The target was a bacterial protein containing a transposase IS200-like domain, and the binder was a nanobody.

Target sequence: MSHTFSQLLYHLVFSTKDREALIHPGLRDDLYPYIAGIVRNERGTLLAIGGMPDHVHLLVRLKPVVCLSDLLRSVKANSSGWIP

Starting nanobody: QVQLVETGGGLVQAGGSLRLSCAASGRTISNYYLAWFRQAPGTEREFVALIEPSGFALYADSVKGRFVISRDNDKNMAYLQMNSLKSEDTAIYYCGAVLSTGRSVSPVFGSLAYWGQGTQVTVSS

Predicted complex (target, then binder):
């Protein structure tokens, strides 16, 4: 029955520049929903998000046609304006 | 090769608690992502919780604050503590394990994972 679970799931980790502890609770409350929007725009599904002040973990489901490197680039590029 | 066996399912009243266990054999799971997924009749298997080799945990929004995933690498076990149970939590719960690559991008779960046979959780109102 393992063949009935065919979802493409990925665990992704994004670190802040130089591992600086920049993602405090206040910023996190705005940043995480923003990242969820980016994932949705790239036609993925965000199943979970969490992290520490210096990095973010995502669990995403992607359609087979989605280019993972494009998603990673989009999340990093669009979130960089939030973190000085 | 990893074999996974879930235990601890059963019938419970809404508001109650259950603790699921997942016993692994064949290999030490210390470098594996461990996860719980669940499936209700007529639905797709859905993510519940994941715990990394490091112990960092992620949760689906629907269970956050009520469920706690944990691991005991010495006993080769994963656990799911389920509190404040609701009728919507009724499902077959599956334990999964997939080897961590140690990279910032890891394909996880699905056809690449080892899965258990599942344990039924039924929450009556």
């Amino acid at each position: 029955m393992s063949h009935t679970f065919s979802q493409l799931l990925y665990h992704l980790v994004f670190s802040t520049k130089d591992r600086e502890a920049l993602i405090h609770p206040g910023l996190r409350d705005d940043l995480y929903p923003y990242i969820a929007g980016i994932v949705r725009n790239e036609r993925g599904t965000l199943l979970a998000i969490g992290g520490m002040p210096d990095h973010v973990h995502l669990l995403v489901r992607l359609k087979p046609v989605v280019c993972l490197s494009d998603l990673l680039r989009s999340v990093k590029a669009n979130s960089s304006g939030w973190i000085p | 090769q990893v074999q996974l066996v879930e235990t601890g399912g059963g019938l419970v009243q809404a508001g109650g608690s259950l603790r699921l266990s997942c016993a692994a054999s064949g290999r030490t799971i210390s470098n594996y992502y461990l996860a719980w997924f669940r499936q209700a009749p007529g639905t797709e298997r859905e993510f519940v919780a994941l715990i990394e080799p490091s112990g960092f945990a992620l949760y689906a929004d629907s269970v956050k604050g009520r469920f706690v995933i944990s691991r005991d690498n010495d006993k080769n076990m994963a656990y799911l503590q389920m509190n404040s149970l609701k009728s919507e939590d009724t499902a077959i719960y599956y334990c999964g394990a997939v080897l961590s690559t140690g990279r910032s991008v890891s394909p996880v779960f699905g056809s690449l994972a080892y899965w258990g046979q599942g344990t039924q959780v039924t929450v009556s109102s």

The site comprised target strands around Leu9–Ser15, Leu47–Met52, His57 and Leu59, plus the helical Leu68 and Leu72. The nanobody's CDR3 paired with the first strand through backbone hydrogen bonds, while CDR2 and the framework covered the adjoining sheet. Numbering is sequential along each chain, with no antibody scheme applied.

All structures and binding effects here are model predictions, not experimental findings. Each trial was built on, and compared with, the best design so far, called the template.

## Trial 1

Predicted binding for the CDR3 mutation p.Ser106Gln was stronger than for the starting design. Both residues formed a backbone hydrogen bond with target His11, so contacts did not explain the gain. Glutamine may better support an extended strand. This variant became the template.

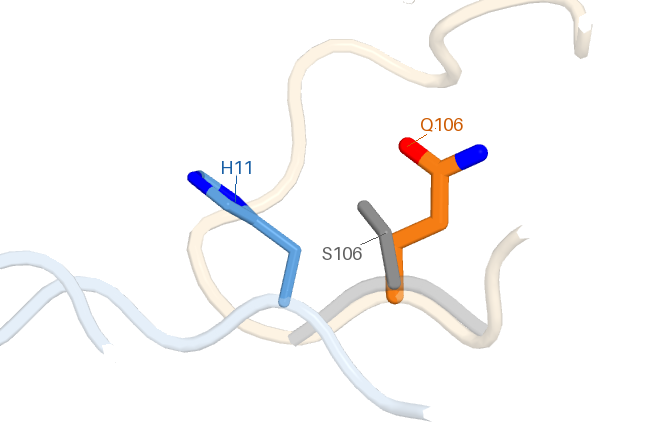
Close-up of p.Ser106Gln beside target His11, with the old side chain gray, the new one orange and target residues blue. Each close-up shows one of several predicted models, with close polar atoms joined by dashes; the text goes by what most predictions agree on, which may be fewer bonds.

## Trial 2

The computed outcome of p.Tyr59Met (CDR2) with p.Val108Thr (CDR3) was weaker binding. Binder position 59 only grazed target Leu47 and Ala48 either way. Thr108 kept valine's backbone bond to target Leu9 but lost its packing against Leu9, Tyr10 and His11. A hydroxyl may suit that surface less than a methyl, although neither mutation was isolated. The template stayed.

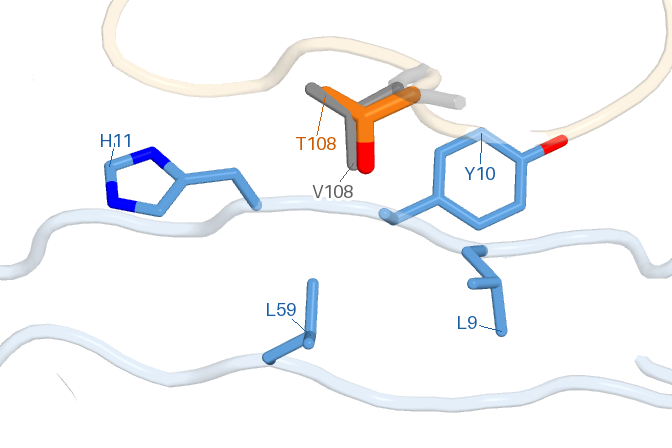
The p.Val108Thr mutation with target Leu9, Tyr10, His11 and Leu59.

## Trial 3

Combining p.Glu52Ser, p.Leu58Val and p.Pro107Trp gave a far worse predicted binder. The complex could not be modelled reliably, so the new contacts were unknown. In the retained template, Glu52 hydrogen-bonded to target His11 and His57, binder Leu58 covered target Ala48–Gly50 and His57, and Pro107 rested on target Tyr10. Shortening the CDR2 side chains or enlarging the CDR3 one could have spoiled the fit.

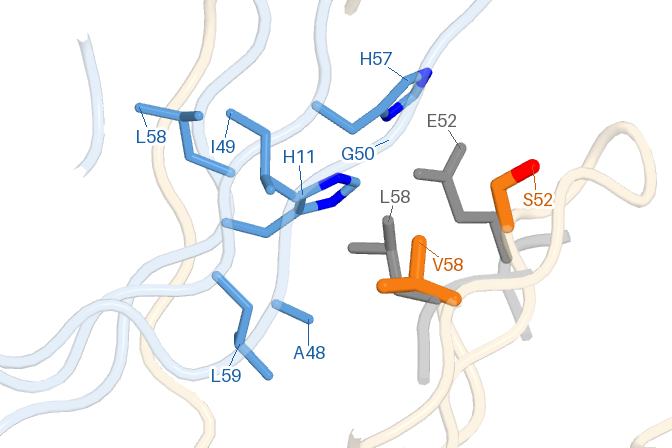
The p.Leu58Val and p.Glu52Ser mutations with target His11, Ala48–Gly50 and His57–Leu59.

## Trial 4

The variant with p.Glu52Leu, p.Ser54Asp and p.Ser104Glu was a keeper, predicted to bind better. Leu52 gave up the hydrogen bonds to target His11 and His57 but still packed on His11. Glu104 kept the backbone bond to target Val13 and added packing there, while position 54 remained without lasting contact. Binder Phe56 also reached target Met52. Leucine may have avoided the cost of burying a charge, but credit for the new template belonged to the set.

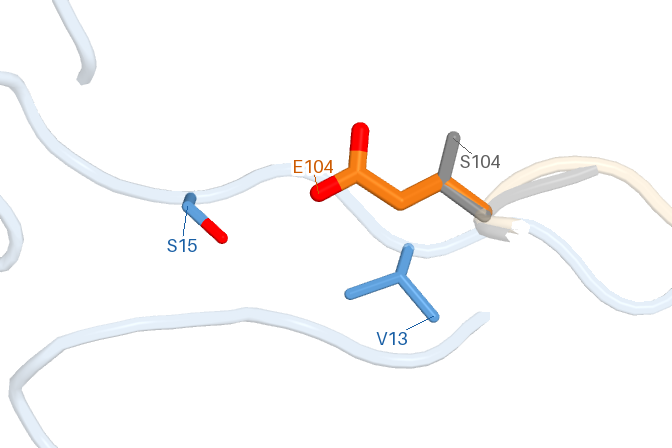
The p.Ser104Glu mutation with target Val13 and Ser15.

## Trial 5

Modelled binding for p.Leu52Met with p.Phe56Ile fell below the template's, and the pair was dropped. The new methionine touched target His57 as well as His11. However, Ile56 kept only His57, losing target Gly50, Gly51 and Met52, and binder Glu104 stopped packing on target Val13. Glycines leave backbone exposed, which a flat ring probably covers better than a branched side chain.

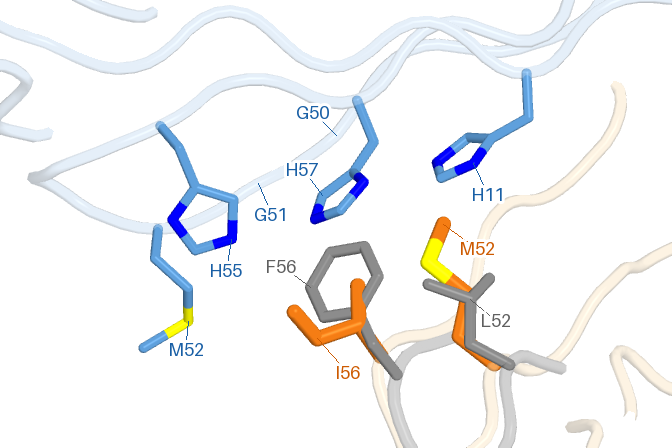
The p.Phe56Ile and p.Leu52Met mutations with target His11, Gly50–Met52, His55 and His57.

## Trial 6

The predicted result of p.Tyr33Thr (CDR1) with p.Pro107Ala was a large loss of binding. Tyr33 had hydrogen-bonded to and packed against target His11, whereas the shorter threonine made no lasting contact. Ala107 traded packing on target Tyr10 for a backbone bond to His11. Binder Phe56 and Leu58 left target Gly50, suggesting a shifted pose. New contacts, including a salt bridge from binder Glu104 to target Lys76, did not compensate, and the template stood.

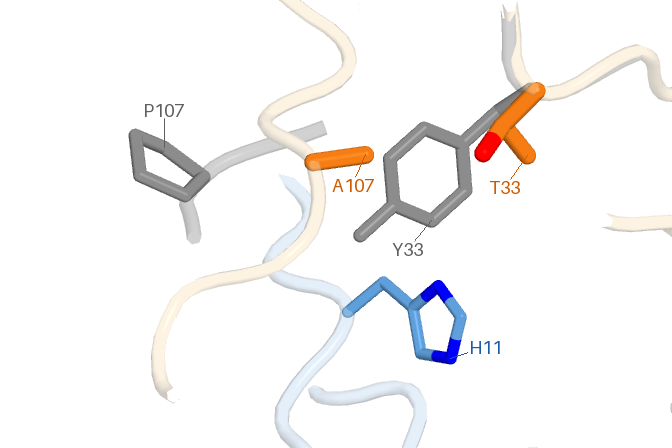
The p.Pro107Ala and p.Tyr33Thr mutations near target His11, with the old binder laid onto the new pose.

## Trial 7

With p.Glu104Arg, predicted binding was essentially unchanged. Arginine preserved the backbone bond and packing with target Val13, despite bringing positive charge near target Arg19. Elsewhere, binder Glu44 gained a hydrogen bond to target Gln7. Charge at position 104 apparently mattered little, and the template kept glutamate.

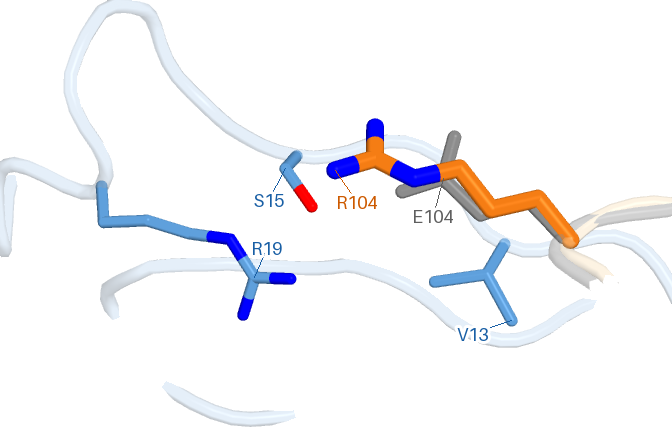
The p.Glu104Arg mutation with target Val13, Ser15 and Arg19.

## Trial 8

The variant carrying p.Leu52Asn, p.Glu104Asn and p.Val108Phe was dropped, with weaker computed binding. Asn52 lost target His11 and merely brushed His57, while Asn104 maintained the contacts with target Val13. Phe108 held target Leu9 and His11 but lost Tyr10. Amid some gains nearby, binder Phe56 left target Gly50 and binder Val105 left target Leu72, so the bulky ring may have displaced its neighbours.

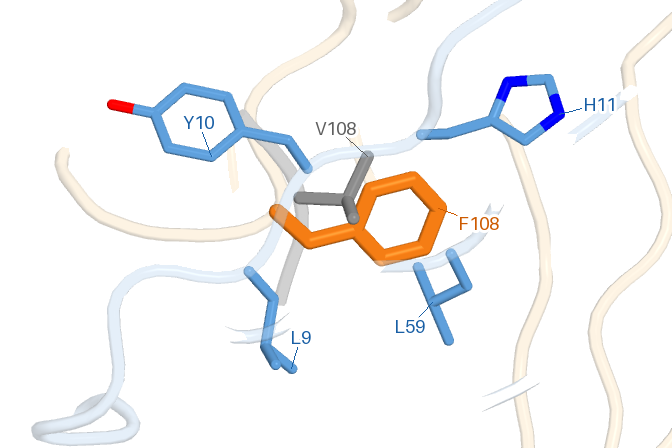
The p.Val108Phe mutation with target Leu9, Tyr10, His11 and Leu59.

## Trial 9

Predicted binding with p.Leu58Arg, p.Glu104Asp and p.Pro107Asn was far below the template's, which was retained. No dependable pose emerged. Arginine plausibly suited the largely nonpolar target Ala48–Gly50 patch poorly, and asparagine removed the proline ring that had met target Tyr10. As in trial 3, positions 58 and 107 changed together, so their effects could not be separated.

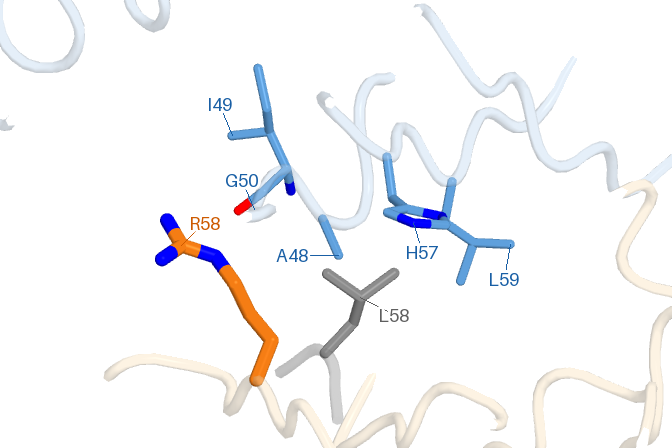
The p.Leu58Arg mutation with target Ala48–Gly50, His57 and Leu59.

## Trial 10

The outcome of p.Pro107Tyr with p.Gly110Val was a modelled loss of binding. Tyr107 kept target Tyr10 and added Leu8, which Val110 also contacted, where glycine had only skimmed target Phe5. Binder Glu104 lost its packing on target Val13. Proline's rigidity or glycine's backbone freedom may have mattered more to CDR3 than the added contacts. Neither mutation was kept.

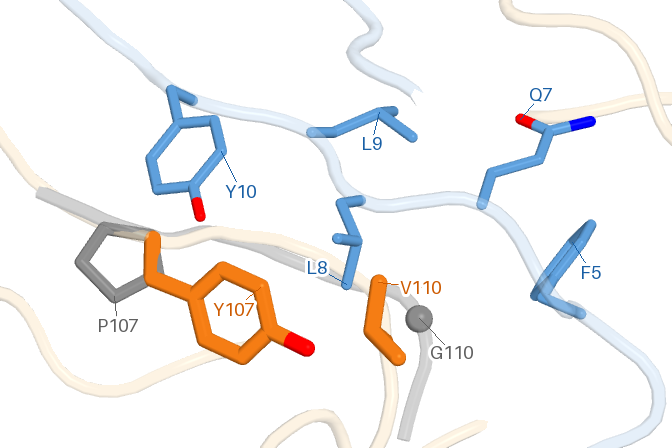
The p.Pro107Tyr and p.Gly110Val mutations with target Phe5 and Gln7–Tyr10.

## Trial 11

The single mutation p.Gln106Gly made a far worse predicted binder and was discarded. The backbone bond to target His11 survived, but binder Phe56, Glu104 and Val108 lost packing on target Met52, Val13 and Leu9, respectively. Flexible glycine probably loosened the paired strand. The order of glutamine over serine over glycine matched their usual tendency to form strands.

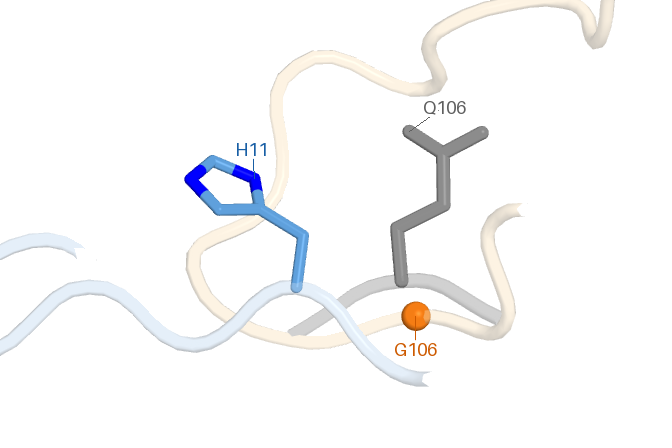
The p.Gln106Gly mutation beside target His11.

## Trial 12

The variant with p.Val98Ser and p.Ser111Pro was predicted to bind better and became the template. Neither CDR3 position made lasting target contact before or after, leaving no direct explanation. Proline restricts the backbone and might have steadied the loop's bound shape, but the serine could also have contributed.

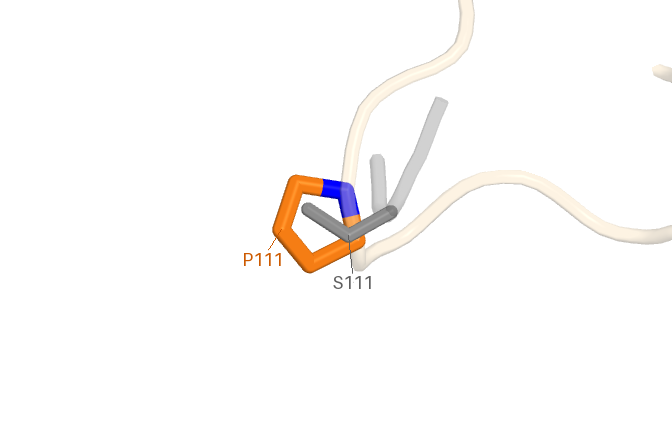
The p.Ser111Pro mutation, with no target residue close enough to draw.

## Trial 13

Computed binding for p.Leu52Glu, p.Glu104Ser and p.Val108Leu was lower than for the template, which stayed. Glu52 restored the hydrogen bonds to target His11 and His57, and Ser104 lost packing on target Val13. Leu108 kept its backbone bond but packed on target His11 instead of Leu9 and Tyr10, while binder Phe109 picked up Leu9. The regained hydrogen bonds evidently did not offset the other effects.

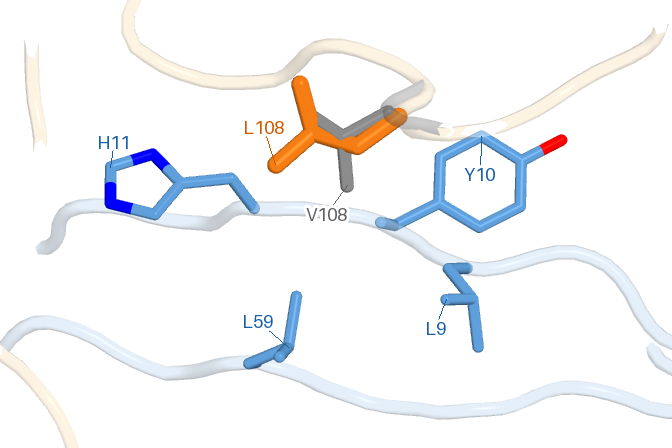
The p.Val108Leu mutation with target Leu9, Tyr10, His11 and Leu59.

## Trial 14

The outcome of p.Tyr59Ile was no real change in predicted binding, and tyrosine stayed. It had grazed target Leu47 and Ala48, and isoleucine grazed only Ala48. Tolerance at this peripheral position suggested that p.Val108Thr was the likelier cause of the loss in trial 2.

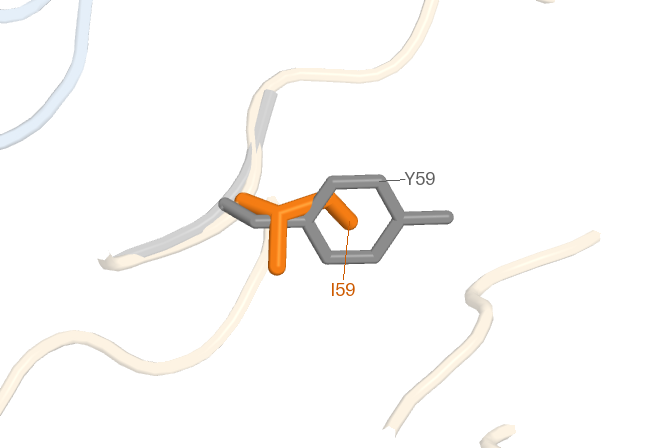
The p.Tyr59Ile mutation, with no target residue near enough to show.

## Trial 15

With p.Leu52Ile, modelled binding stayed about level. Leucine's packing on target His11 gave way to light contact with His11 and His57. The position apparently accepted either shape of nonpolar side chain, and the template kept leucine.

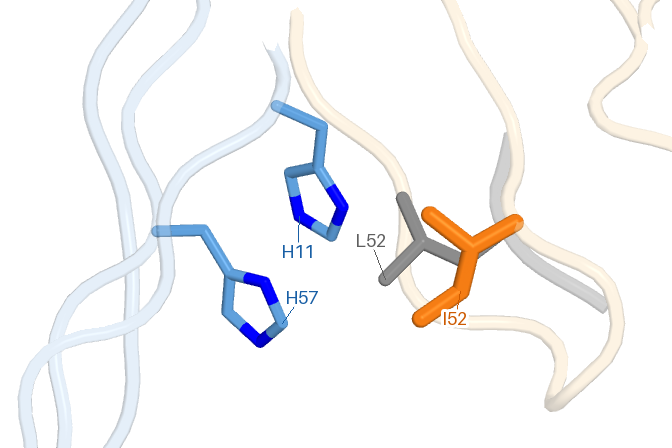
The p.Leu52Ile mutation with target His11 and His57.

## Trial 16

The p.Glu104Ser variant brought neither gain nor loss in predicted binding and was not adopted. Serine kept the backbone bond to target Val13 without the packing, while binder Phe37, Arg45 and Trp115 gained contact with target Phe5. This pointed toward positions 52 or 108 for the loss in trial 13, and toward 52 or 54 for the gain in trial 4.

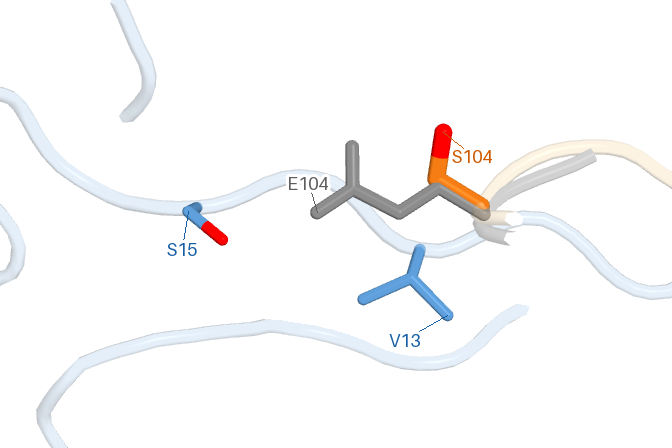
The p.Glu104Ser mutation with target Val13 and Ser15.

## What the predictions favored

The best design came from trial 12 and carried p.Glu52Leu, p.Ser54Asp, p.Val98Ser, p.Ser104Glu, p.Ser106Gln and p.Ser111Pro. It was predicted to bind far better than the start, with a confidently modelled interface.

Final nanobody: QVQLVETGGGLVQAGGSLRLSCAASGRTISNYYLAWFRQAPGTEREFVALILPDGFALYADSVKGRFVISRDNDKNMAYLQMNSLKSEDTAIYYCGASLSTGREVQPVFGPLAYWGQGTQVTVSS

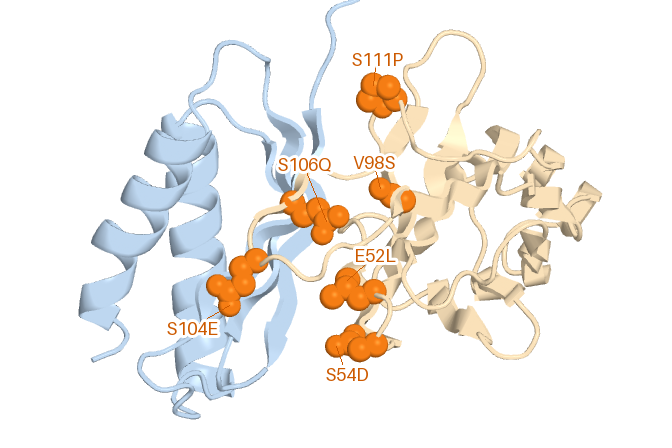
The final complex, with the target pale blue, the binder pale orange and side chains that differ from the start as orange spheres.

The predictions favored a firm CDR3 strand, with binder positions 104, 106 and 108 backbone-bonded to target Val13, His11 and Leu9. Glutamine did best at 106, while 104 tolerated varied size and charge. The better designs kept compact valine at 108 and proline at 107 against target Tyr10. Binder Val105, never varied, met target Leu12, Leu68 and Leu72.

Across the sheet, the models favored binder Tyr33 and a leucine or isoleucine at 52 beside target His11, an aromatic ring at 56 over the target's glycines, and leucine at 58 on target Ala48–Gly50. Framework Phe37 and Phe47, also unvaried, covered target leucines.

The clearest thing to avoid was glycine at 106. Replacing binder Tyr33, Phe56, Leu58, Pro107 or Val108 also accompanied weaker predicted binding, though always alongside other mutations.